Fitting a minibinder to a polyketide cyclase from Bacteroidales

How does a small helical protein grip a surface made largely of greasy side chains? The site on this Bacteroidales polyketide cyclase is rich in leucine, isoleucine, valine and proline, mixed with polar groups that need new partners if water is pushed aside. A binder has to cover the first kind without stranding the second.

The target sequence: MTSFESKTVRIAHSSERVFELLSDLSNLERFKGALNAPGNEKLKITGYNKDSLSIEVSPIGSITFRIIDREPNKTIKFEAENSPLPLNLWIQLVSTGENETASRITVKAELNPFIKPMVSKPLQEGVDKMADMLVILPYE

The starting binder, with 66 residues in three helices: MTFEEFLRENRAEYERLTPDQLDFVRELYERFRAFRRKYGPNFFFNLDYVIELNAAANKYLRLLNQ

In silico complex, binder last:
Amino acid sequence: MTSFESKTVRIAHSSERVFELLSDLSNLERFKGALNAPGNEKLKITGYNKDSLSIEVSPIGSITFRIIDREPNKTIKFEAENSPLPLNLWIQLVSTGENETASRITVKAELNPFIKPMVSKPLQEGVDKMADMLVILPYE
Amino acid sequence: MTFEEFLRENRAEYERLTPDQLDFVRELYERFRAFRRKYGPNFFFNLDYVIELNAAANKYLRLLNQ
Repeated sequence: MTSFESKTVRIAHSSERVFELLSDLSNLERFKGALNAPGNEKLKITGYNKDSLSIEVSPIGSITFRIIDREPNKTIKFEAENSPLPLNLWIQLVSTGENETASRITVKAELNPFIKPMVSKPLQEGVDKMADMLVILPYE
Repeated sequence: MTFEEFLRENRAEYERLTPDQLDFVRELYERFRAFRRKYGPNFFFNLDYVIELNAAANKYLRLLNQ
């Protein structure tokens, strides 16, 4: 199991507000602009609800992420559903003040040793960018 | 970066592979490099392609162990 931990980011909102937005994926409508930014034209959201988000990356395939555990105001755990690559993702939250939350994203995946060295840096960079995106979401 | 430069930076991970295994790694590396050049660094694009590469590598390993 290969693990990628993002840098820690600071979010200028309480852990309760951060958890509220991120733990219900039906809130996607509030931040789908970030997912549809220029450069993401081939990425298509094909479905979402409170617990899941499906993304199609044409022509490659699709990925569904499902929330499988919620620790209120602290952790949201995702699993890649029906994925041939076993993968989990955590959004971790720590309250650091009345209106401040420290957050980190962890991804764990069962990577084949032949490809691990070639994909590890790109995946780490991606996890760090996801953490950066958390800072600019509309928590209010 | 070239595959040779990549191998130099990751020598410990690949130094015990046979020539055939290194050829397979080279093929996957060149496919991933071409993919990243065409589609950029987006996490979901890269993850989706990594899933594809991982499956190919797993299949290769199963065939070697028969």

All structures and outcomes here come from computing and scoring modelled complexes, and none is measured. Each design is compared with the parent sequence, the best one so far, and its swaps carry forward only if it becomes the new parent.

What does Y14F+F43V, in the first and third helices, do?

Result: a large predicted loss. Phe14 still rests on the target's Phe114 and Pro117 but lacks the hydroxyl that hydrogen bonds to the Phe114 backbone. Val43 gives up the old ring's packing against the target's Leu123, Gly126 and Met130. Either change could be costly.

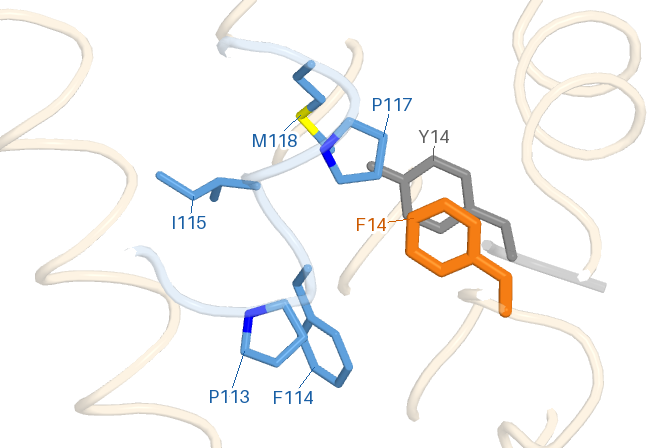
Y14F near the target's Phe114 and Pro117, with the old side chain gray, the new one orange and target residues blue. The close-ups each come from a single predicted structure, whose polar contacts are dashed; the text counts only contacts that most of the models share.

How does F44I+N58L, both in the third helix, fare?

Result: it scores far below the parent sequence. Phe44 reaches the target's Leu43, Ile55 and Phe65, while the shorter isoleucine keeps only Leu43. Leu58 cannot make asparagine's hydrogen bond to the target's Asn112. Lost packing and lost polar pairing may both contribute.

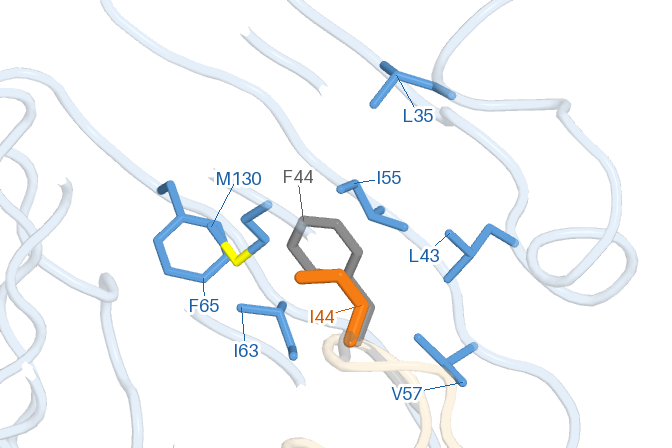
F44I with the target's Leu43, Ile55 and Phe65.

What about P41S, in the loop before the third helix?

Result: a predicted gain, making this the new parent sequence. Pro41 has no lasting contact, whereas serine hydrogen bonds to the target's Lys129, and the binder's Phe43 now reaches the target's Val107. The benefit could come from these contacts or from freeing the loop of proline's rigid ring.

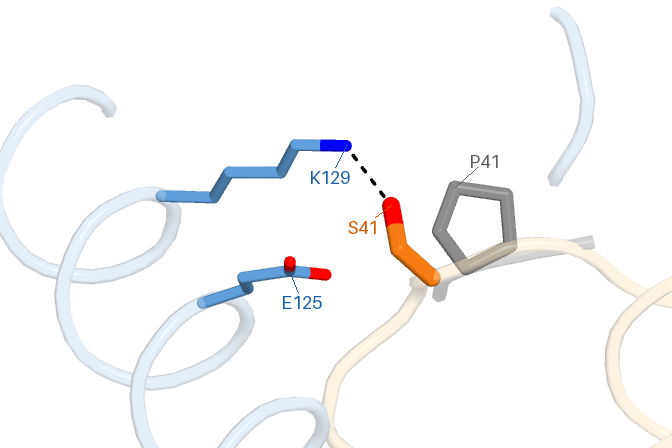
P41S beside the target's Glu125 and Lys129.

What happens with N54H, midway along the third helix?

Result: no real change, so the parent stays. Histidine keeps asparagine's hydrogen bond to the target's Asn112 backbone and adds one to the Pro84 backbone. It trades packing on the target's Ile115 for Leu85, Leu111 and Asn112. Another hydrogen bond donor seems acceptable, though the extra contacts bring no advantage.

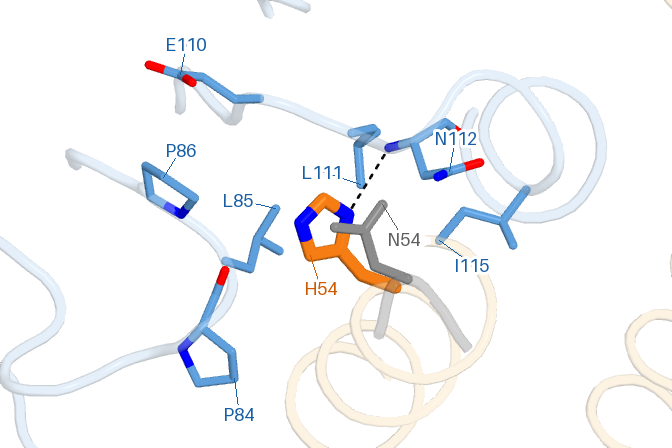
N54H among the target's Pro84, Leu85, Leu111 and Asn112.

How does L17M+L28M, in the first loop and second helix, compare?

Result: it scores about level with the parent. Met17 covers the target's Phe114 as leucine does, and Met28 keeps the target's Met118 while adding Ile115. These spots appear to accept either hydrophobic shape.

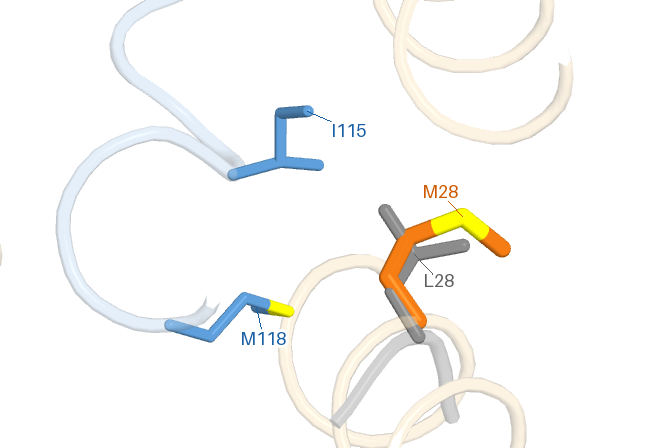
L28M against the target's Ile115 and Met118.

What comes of F35S+N54I, in the second and third helices?

Result: the predicted loss is large. Ser35 abandons the ring's contact with the target's Ile60. Ile54 lies against the target's Leu85 and Ile115, but its side chain cannot bond to the Asn112 backbone. An unpartnered backbone group is a plausible cost, though the missing ring could matter as much.

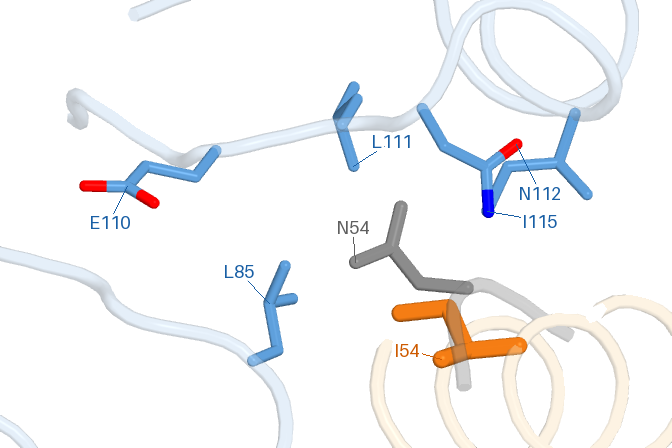
N54I near the target's Leu85, Asn112 and Ile115.

What does F43V do on its own?

Result: it scores below the parent sequence. At the start of the third helix, Phe43 spans the target's Val107, Leu123, Gly126, Val127 and Met130, and valine retains only Gly126 and Met130. Glycine leaves a hollow on a helix surface, which a broad ring probably fills better than a short branch.

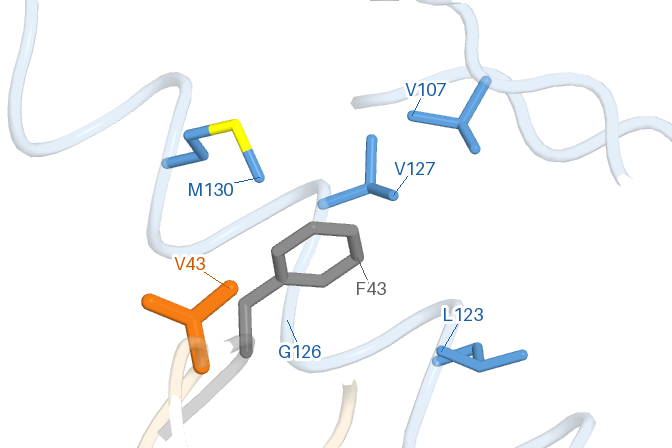
F43V with the target's Val107, Leu123, Gly126, Val127 and Met130.

Where does E9Y+L53K, in the first and third helices, land?

Result: far below the parent. The binder shifts on the target, and its Phe6 and Asn10 leave the target's Pro117. Tyr9 meets the target's Asn36, where glutamate had no regular partner. Position 53 moves from the target's Ile115 to Met118 and Val119. A lysine charge among such greasy neighbors may be unwelcome, but the tyrosine could also drive the shift.

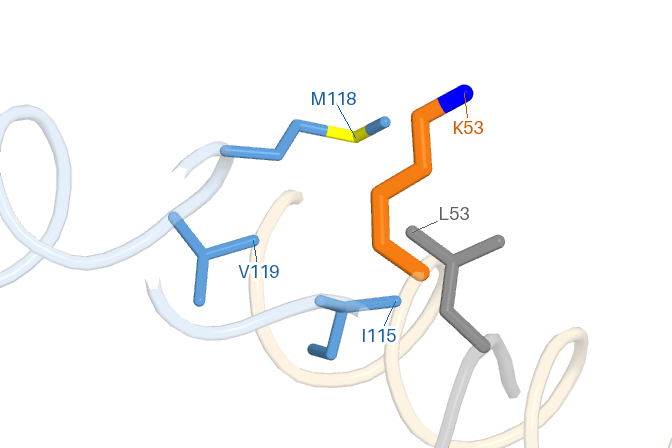
L53K near the target's Ile115, Met118 and Val119.

What is the effect of I51Q, in the third helix?

Result: a predicted loss. Glutamine still touches the target's Pro84 and Leu85 and adds a hydrogen bond to Ser83, while the binder's Asp48 loses its bond to the target's Gly61 backbone. The new bond probably fails to repay the cost of putting an amide on a nonpolar patch.

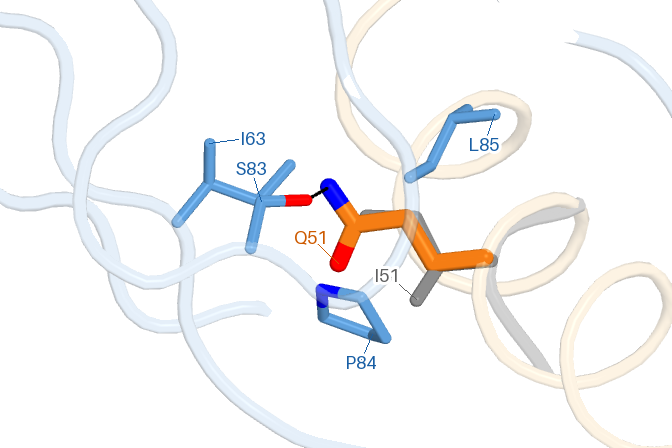
I51Q beside the target's Ser83, Pro84 and Leu85.

How does E13I+L47A, in the first and third helices, turn out?

Result: it scores far below the parent. Ile13 keeps the target's Pro117 and adds Phe114, though the binder's Gln21, Phe24 and Val25 lose that ring. Leu47 sits against the target's Ile63 and Leu87, whereas alanine only grazes Leu123. The resulting gap is a likely culprit, but neither swap is tested alone.

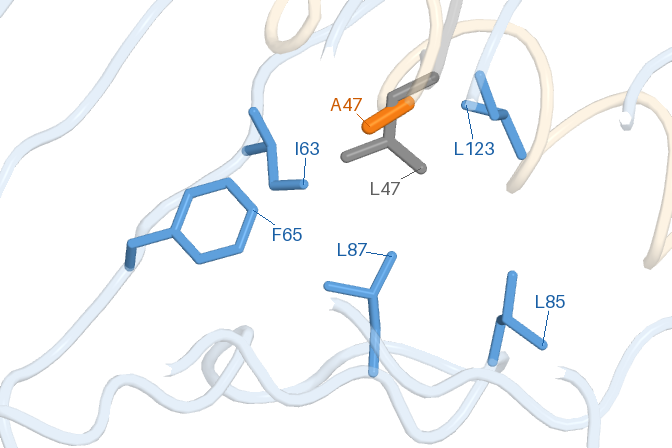
L47A with the target's Ile63, Leu87 and Leu123.

What about F45I+D48P, early in the third helix?

Result: this design scores above the parent sequence and replaces it. Ile45 keeps the target's Leu43, trading Lys42 and Val57 for Asn40. Pro48 forgoes aspartate's bond to the target's Gly61 backbone and nestles against Val57, Ile60 and Ile63. The binder's Leu47 also reaches the target's Phe65. Proline often strains a helix, but removing a charge from this oily patch may outweigh that. The credit belongs to the pair.

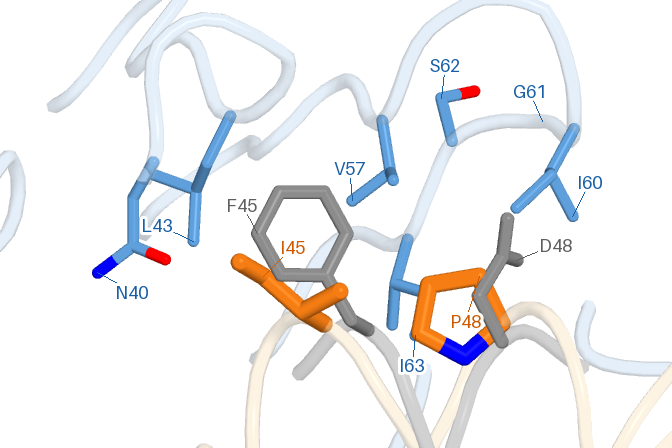
D48P and F45I with the target's Asn40, Leu43, Val57, Ile60 and Ile63.

What does S41G, back in the loop, do?

Result: essentially no change, and serine stays. In the current parent, Ser41 hydrogen bonds to the target's Glu125 and touches Lys129, while glycine merely brushes Gly126. These contacts seem dispensable, so the earlier gain may owe more to removing proline.

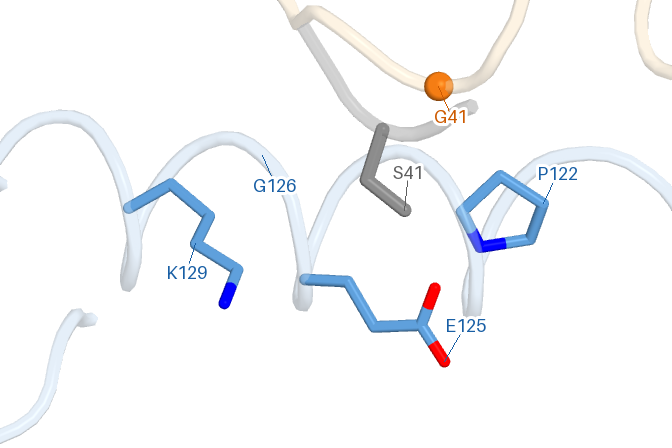
S41G near the target's Glu125, Gly126 and Lys129.

How does F24Y, in the second helix, compare?

Result: it scores about the same as the parent. Both rings lie against the target's Phe114, and the added hydroxyl finds no target partner.

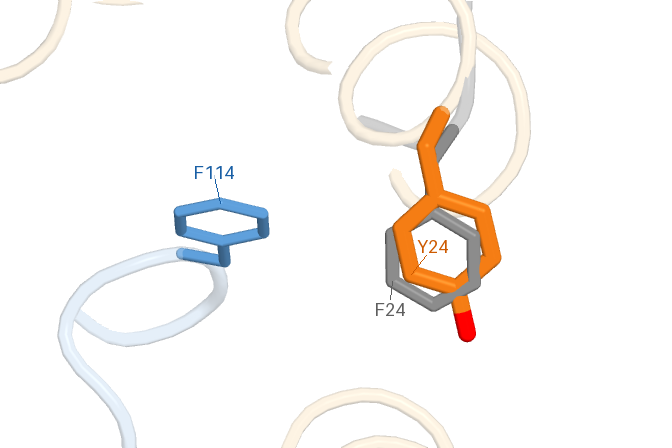
F24Y beside the target's Phe114.

What happens with E13K+N54G, in the first and third helices?

Result: a predicted loss. Lys13 touches the target's Pro117 just as glutamate does. Gly54 loses the bond to the target's Asn112 backbone and hardly meets Ile115. Glycine also tends to loosen helices, so it is the likelier cause, although the charge reversal cannot be excluded.

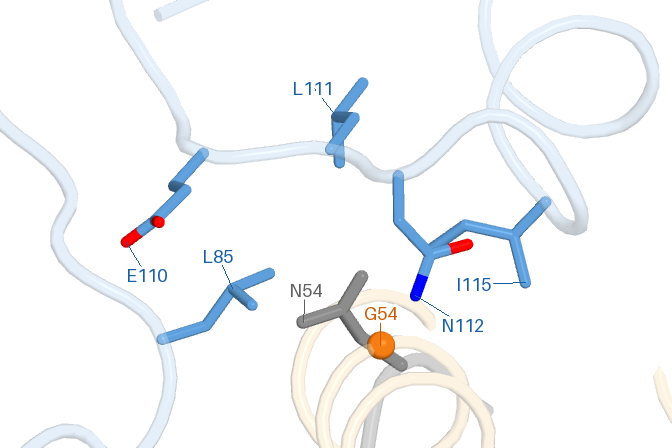
N54G near the target's Leu85, Asn112 and Ile115.

What is the effect of F43Y, at the start of the third helix?

Result: it scores below the parent. Tyrosine keeps the target's Gly126 and Met130 but loses Val107, Leu123 and Val127, and the binder's Phe44 comes away from the target's Phe65. The pocket seems to suit a large ring only when it is fully nonpolar.

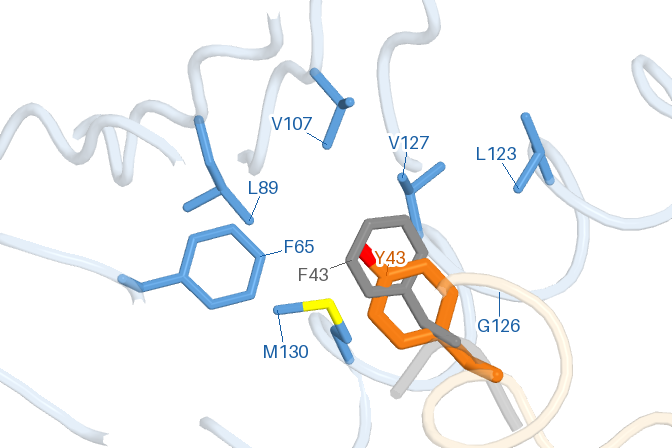
F43Y with the target's Val107, Leu123, Gly126, Val127 and Met130.

How does N42D+N46M, in the loop and third helix, fare?

Result: a predicted gain, and the pair is kept. Asp42, like asparagine, only skims the target's Asn40 and Leu43. Asn46 has no consistent partner, whereas methionine lies across the target's Pro122 and Leu123. The salt bridge from the binder's Arg36 to the target's Glu125 disappears. Added hydrophobic cover is the natural explanation, though the swaps are not separated.

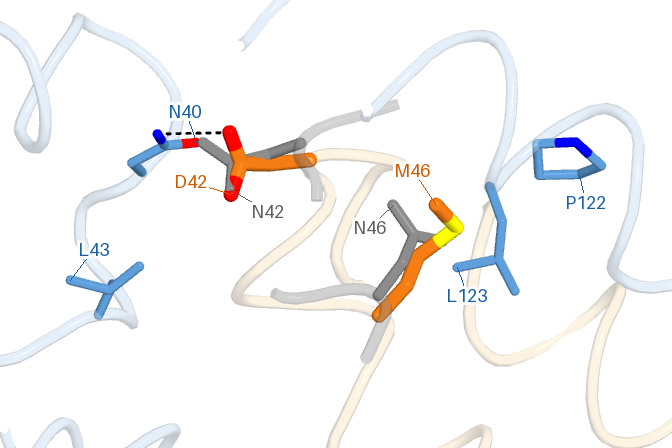
N42D and N46M with the target's Asn40, Leu43, Pro122 and Leu123.

The best design overall carries P41S+N42D+F45I+N46M+D48P. It scores far above the start, with a confidently predicted interface.

Its sequence: MTFEEFLRENRAEYERLTPDQLDFVRELYERFRAFRRKYGSDFFIMLPYVIELNAAANKYLRLLNQ

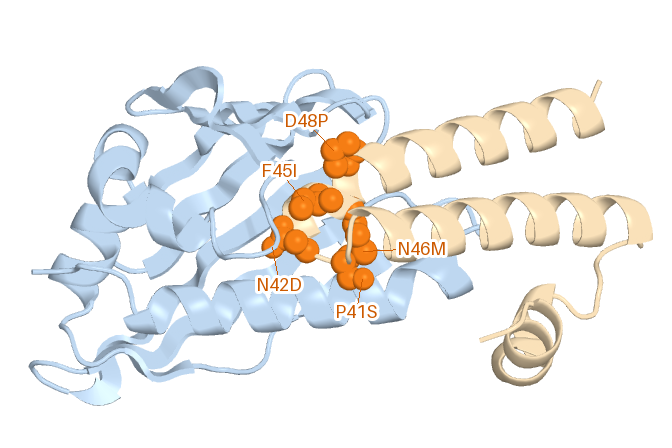
The final complex, with the target pale blue, the binder pale orange and side chains that differ from the start as orange spheres.

For this target, the predictions favor a broad nonpolar face early in the binder's third helix. The clearest preferences are phenylalanine at 43, over the target's Gly126, and a hydrophobic residue at 51, against Pro84 and Leu85. Paired swaps also support keeping the binder's Phe44, Leu47 and Leu53, and adding Ile45, Met46 and Pro48. Loop position 41 does better with serine than with proline, and glycine appears to serve equally well.

Farther along, the models favor a hydrogen bond donor at binder position 54 for the target's Asn112 backbone. The binder's Tyr14 and Asn58 hydrogen bonds and Phe35 packing also look worth keeping, though that evidence comes only from pairs. Binder positions 17, 24 and 28, around the target's Phe114 and Met118, tolerate similar hydrophobic replacements. The predictions discourage shrinking the large anchors, pushing polar groups into the greasy patches, and assuming that an extra hydrogen bond makes a better design.